A phenylalanine in a loop of a bacterial corrinoid adenosyltransferase marked one edge of this site, which otherwise lay largely on helices rich in charged residues. The binder was an antibody Fv. All structures and binding effects described here came from computation, and none was an experimental finding.

Target sequence: MKIYTKTGDKGTTSLLGGERVFKDDQRLNAYGTVDELNSLLGLAAAEIENPELLEVLRGIQAELFEVGVDLATPADSKVKIDRFDTAKAERLESLIDKFEERLPVLKNFILPGGSRAGALLHYARTVCRRAERETAALMKTVEIKNPVLVYLNRLSDLLFVLARYCNKIDGAPEIIWKK

Starting antibody: VH: EVQLVESGGGLIQPGGSLRLSCVVSGFTFSDYTMSWIRQAPGKGLEWVSVIYVRGRTYYADSVKGRFTISRDSSQNTLYLQMNSLRAEDTAVYYCARGSSLLGAWGQGTLVTVSS VL: DIQMTQSPSPLSASVGDRVTITCQASQDIFNKLNWYQQKPGKAPKLLIHDASYLHAGVPSRFSGSGSGTDFTFTISSLQPEDIATYYCQQSIFLPYTFGGGTKVEIK

Numbering runs sequentially along each chain, not by an antibody scheme. Antibody residues are marked heavy or light, and all others are the target's. Each candidate was built on and compared with the baseline, the best design up to that point.

The first candidate combined heavy T to H at position 33 (CDR-H1) with heavy R to K at position 56 (CDR-H2). The threonine had hydrogen-bonded to D97, and the arginine to the backbone of E101 and L103. Predicted binding deteriorated sharply. No reliable pose emerged, so neither edit could be singled out, although a histidine ring may have been too bulky beside D97.

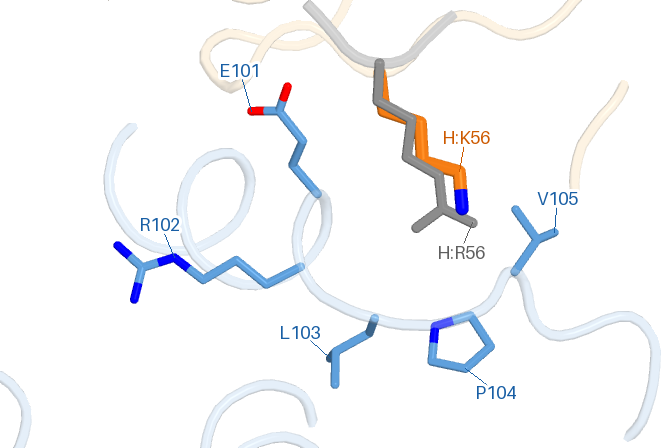
Heavy R to K at position 56, overlaid on the earlier pose near E101 and L103, with the old side chain gray, the new one orange and target residues blue. These views use one predicted model apiece and draw its polar contacts as dashes; the text goes by what most predictions agree on, which may be fewer bonds.

Next came light D to E at position 50 (CDR-L2), where the aspartate formed a salt bridge with R154, touched N153 and lay near D157. The variant showed much poorer predicted binding. Its placement was uncertain, but the extra methylene may have shifted the carboxylate away from R154 or toward the like charge of D157.

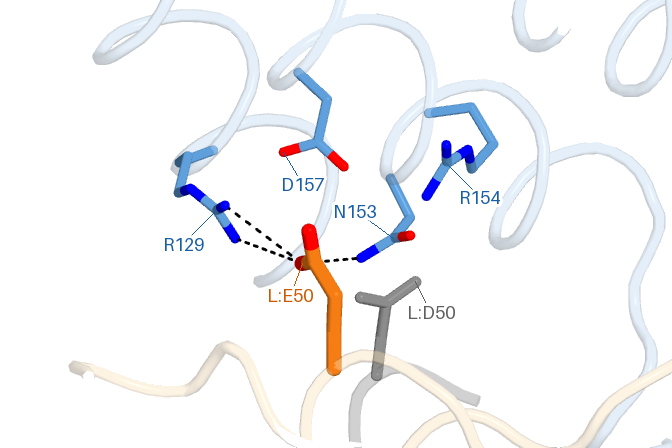
Light D to E at position 50, with N153, R154 and D157.

Heavy R to L at position 56 was paired with light F to Y at position 93 (CDR-L3). The arginine lay against E101, and the phenylalanine against the loop from L106 to F109. The modelled interaction lost a great deal of strength. Without a trustworthy pose, lost hydrogen bonds from the arginine and an awkwardly buried hydroxyl were both plausible causes.

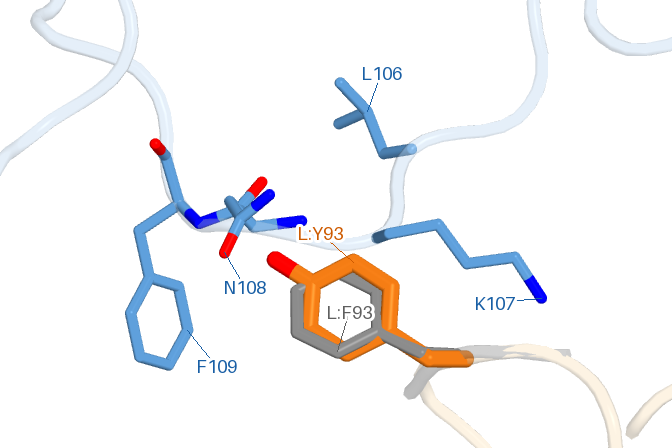
Light F to Y at position 93, overlaid on the earlier pose beside L106 to F109.

Light F to M at position 30 (CDR-L1) replaced a ring that rested on F109. Predicted binding was enhanced, and this became the baseline. Methionine kept the same contact, and its flexible, nonpolar chain perhaps fitted the target's ring more comfortably.

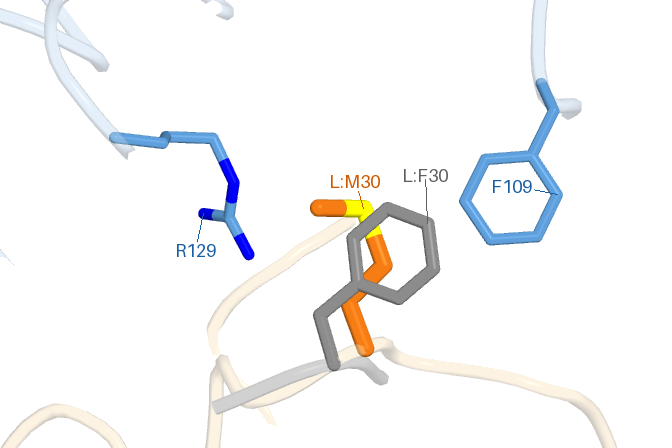
Light F to M at position 30, with F109 and R129.

Heavy S to G at position 99 (CDR-H3) removed a side chain that only grazed D97. Computed binding fell far below the baseline. Glycine made no lasting contact, while light D50 gained packing against N153. The contacts did not explain so large a loss, though glycine may have loosened the loop.

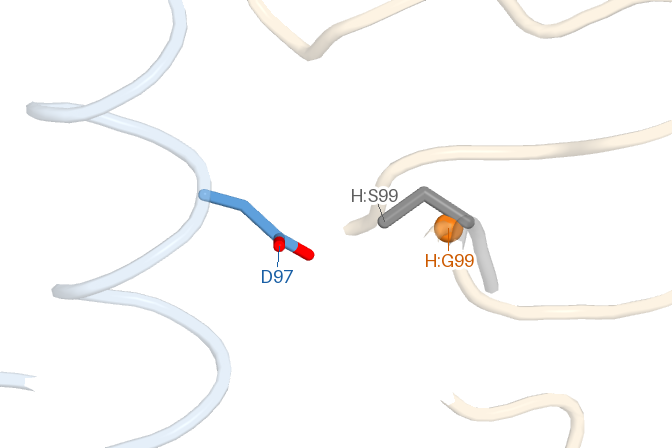
Heavy S to G at position 99, with D97.

Light D to L at position 28 (CDR-L1) changed another neighbor of F109. The variant showed essentially unchanged predicted binding and was not kept. Leucine also leaned on F109, and light V58 gained a backbone hydrogen bond to K145. Position 28 seemed indifferent to the exchange of charge for hydrophobicity.

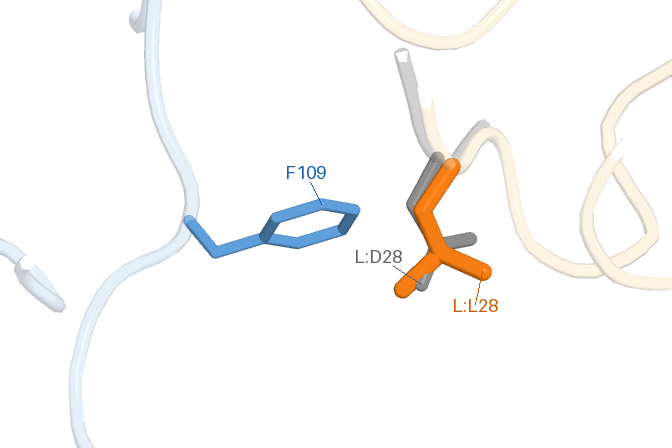
Light D to L at position 28, with F109.

Light L to M at position 54 (CDR-L2) altered a residue lying against I144. The modelled interaction kept about the same strength, and leucine stayed. Methionine had no persistent contact, suggesting that this packing contributed little.

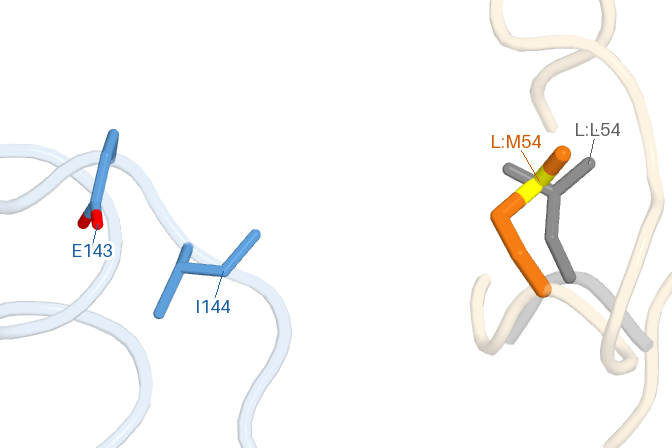
Light L to M at position 54, with E143 and I144.

Light D to L at position 28, beside F109, returned with light Y to D at position 53 (CDR-L2). The tyrosine had hydrogen-bonded to E132 and covered I144, L149 and N153. Predicted binding was greatly diminished, and no dependable pose was found. Since the leucine alone had been neutral, the aspartate was the likely cause: it removed a broad ring and probably put negative charge near E132.

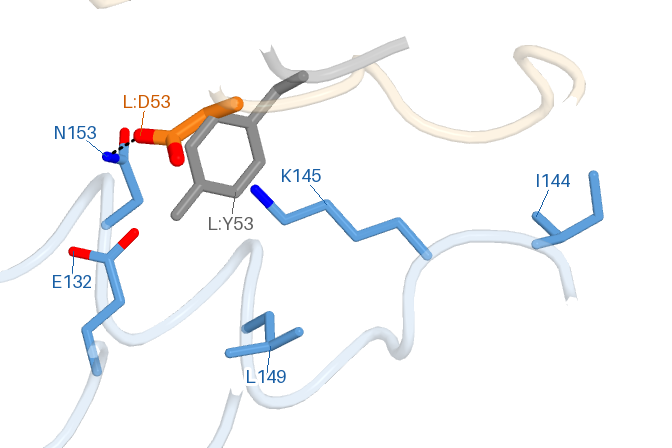
Light Y to D at position 53, with E132, I144, L149 and N153.

Heavy Y to F at position 58 (CDR-H2) accompanied light S to T at position 52 (CDR-L2). The tyrosine rested on V105, and the serine brushed I144. Computed binding held steady, and neither edit was kept. Phenylalanine still met V105, suggesting that the hydroxyl was dispensable, while threonine made no regular contact.

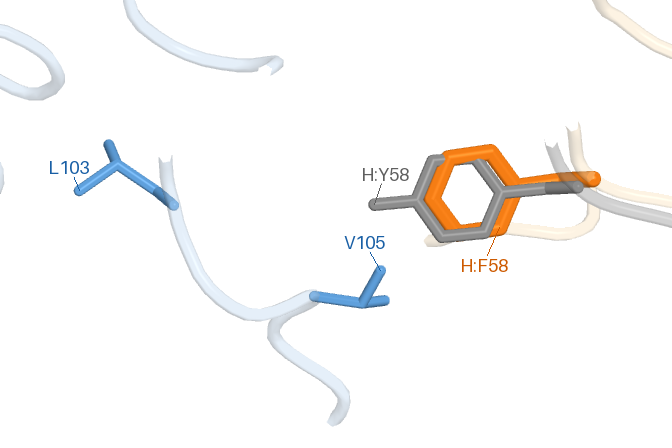
Heavy Y to F at position 58, with L103 and V105.

Heavy T to V at position 33 was combined with heavy R to K at position 56, changing the hydrogen-bond partners of D97 and of the E101 and L103 backbone. The variant showed better predicted binding and became the baseline. Valine packed against D97, and lysine retained bonds to E101 and L103. Elsewhere, heavy Y52 gained a hydrogen bond to E100, light D50 packed against N153, and light L54 met K145. Credit belonged to the pair. However, the first candidate had carried the same lysine, which pointed to histidine as its problem and suggested that position 33 suited a compact side chain.

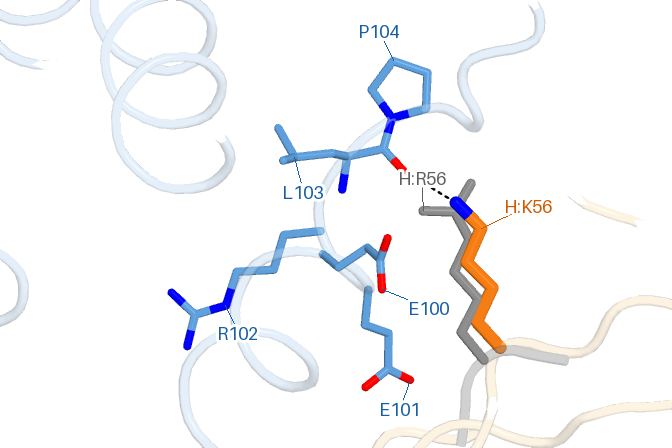
Heavy R to K at position 56, with E100, E101 and L103.

Light Y to V at position 96 (CDR-L3) shrank a residue that only skimmed E100. The modelled interaction lost strength. Valine did not reach the target, and light D50 lost its packing against N153. The ring may have supported the neighboring antibody loops.

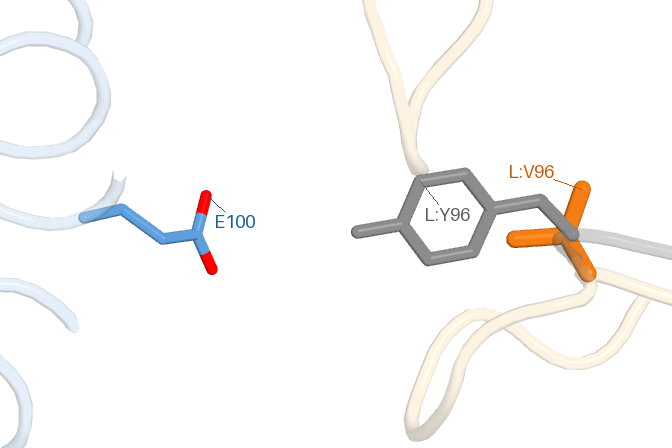
Light Y to V at position 96, with E100.

Heavy R to K at position 54 (CDR-H2) came with heavy S to R at position 99. The old arginine contacted E101 but sat near the like charge of R102, and the serine hardly reached D97. Predicted binding was enhanced, and both edits entered the baseline. Lysine preserved the E101 contacts without the close approach to R102, while the new arginine formed salt bridges with D97 and E100. Either relieved repulsion or new charge pairing could have accounted for the gain.

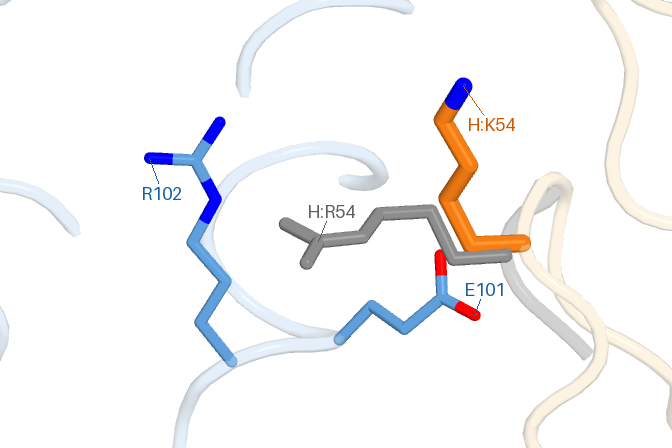
Heavy R to K at position 54, with E101 and R102.

Heavy Y to K at position 58, on V105, was joined by light D to Y at position 50, the salt-bridge partner of R154. Computed binding deteriorated. Lysine still touched V105, and the new tyrosine spread over N153, R154 and D157, hydrogen-bonding to the last. These contacts apparently did not repay the loss of the salt bridge, the ring on V105, or both.

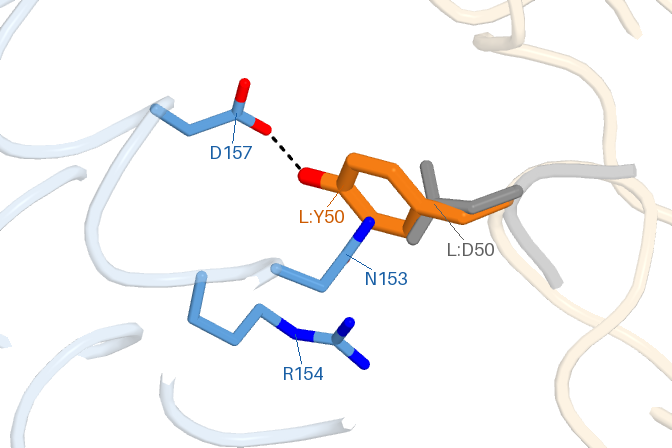
Light D to Y at position 50, with N153, R154 and D157.

Light N to R at position 31 (CDR-L1) lengthened a residue in marginal contact with N153. The variant showed about the same predicted binding and was set aside. Arginine found no stable partner, so its charge presumably added little.

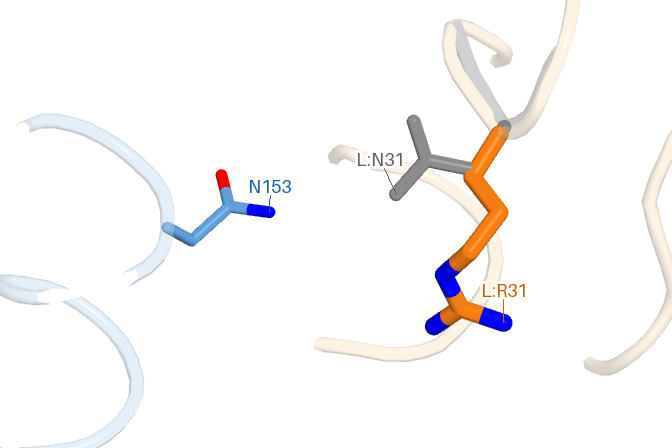
Light N to R at position 31, with N153.

Heavy G to R at position 103 (CDR-H3) added a side chain where there had been no sustained target contact. The modelled interaction gained strength, making this the baseline. Arginine formed salt bridges with E90 and E93, and light N31 gained a hydrogen bond to N153. Both the arginine and light K32 now lay near R154, but the attraction to two glutamates evidently outweighed that repulsion.

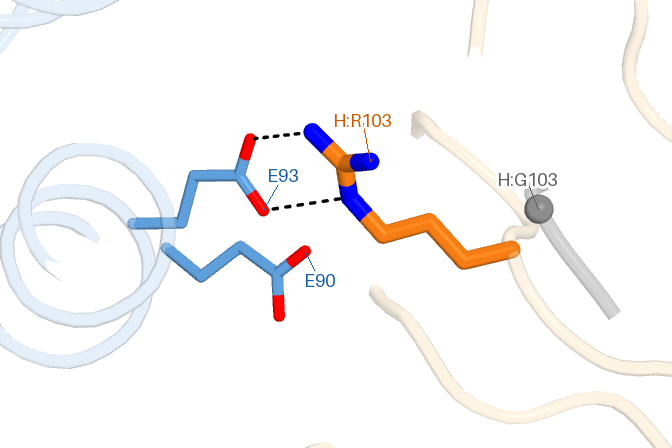
Heavy G to R at position 103, with E90 and E93.

Heavy L to Y at position 101 (CDR-H3) was tested with light F to T at position 93. The leucine lightly touched E93 and R154, while the phenylalanine covered L106 to F109. Predicted binding was diminished. Tyrosine packed against R154, but threonine offered only a hydrogen bond to the L106 backbone. Light H49 gained contact with V150, while heavy R103 lost its bridge to E90, heavy Y52 its packing on E100, and light N31 its bond to N153. Lost loop coverage was a plausible cause, though the tyrosine could also have disturbed CDR-H3.

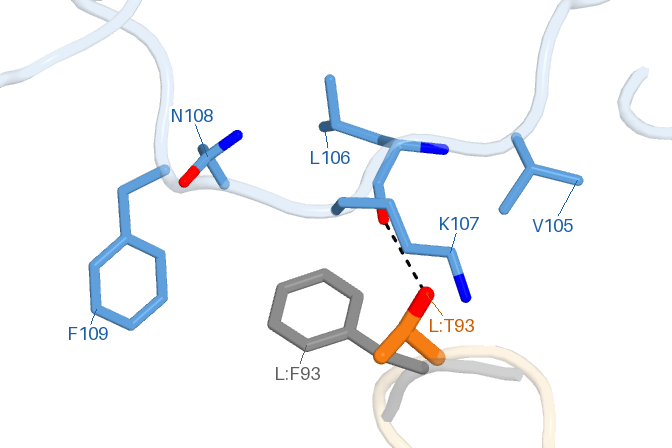
Light F to T at position 93, with V105 to F109.

The best design overall carried heavy V33, K54, K56, R99 and R103, together with light M30. It was predicted to bind far better than the start, with a confidently modelled interface.

Final antibody: VH: EVQLVESGGGLIQPGGSLRLSCVVSGFTFSDYVMSWIRQAPGKGLEWVSVIYVKGKTYYADSVKGRFTISRDSSQNTLYLQMNSLRAEDTAVYYCARGRSLLRAWGQGTLVTVSS VL: DIQMTQSPSPLSASVGDRVTITCQASQDIMNKLNWYQQKPGKAPKLLIHDASYLHAGVPSRFSGSGSGTDFTFTISSLQPEDIATYYCQQSIFLPYTFGGGTKVEIK

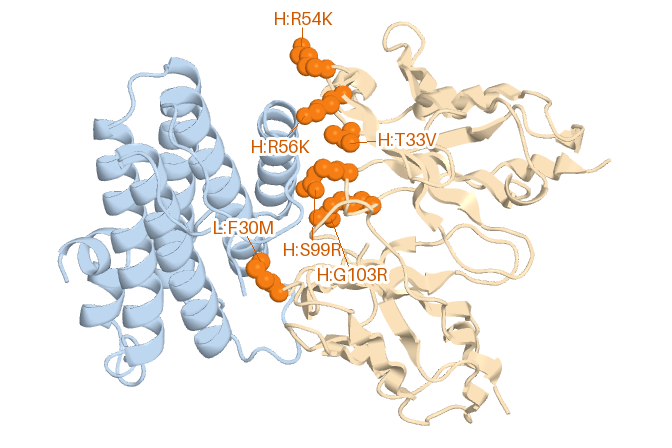
The whole final complex, with the target pale blue, the antibody pale orange and side chains that differ from the start as orange spheres.

The predictions favored positive charge along the acidic helix: heavy R103 for E90 and E93, heavy R99 for D97 and E100, and lysines at heavy 54 and 56 around E101, with compact heavy V33 beside D97. The loop from V105 to F109 appeared to suit nonpolar packing, from an aromatic ring at heavy 58, phenylalanine at light 93 and methionine at light 30. The remaining helical surface favored specific polar partners, with light D50 for R154 and light Y53 for E132, while light K32 paired with D157.

The predictions argued against glutamate at light 50, aspartate at light 53, histidine at heavy 33, glycine at heavy 99 and valine at light 96. Replacing light F93 or putting tyrosine at light 50 also looked unfavorable, though those edits were tested only in pairs. The edits tried at light 28, 31, 52 and 54 made little predicted difference.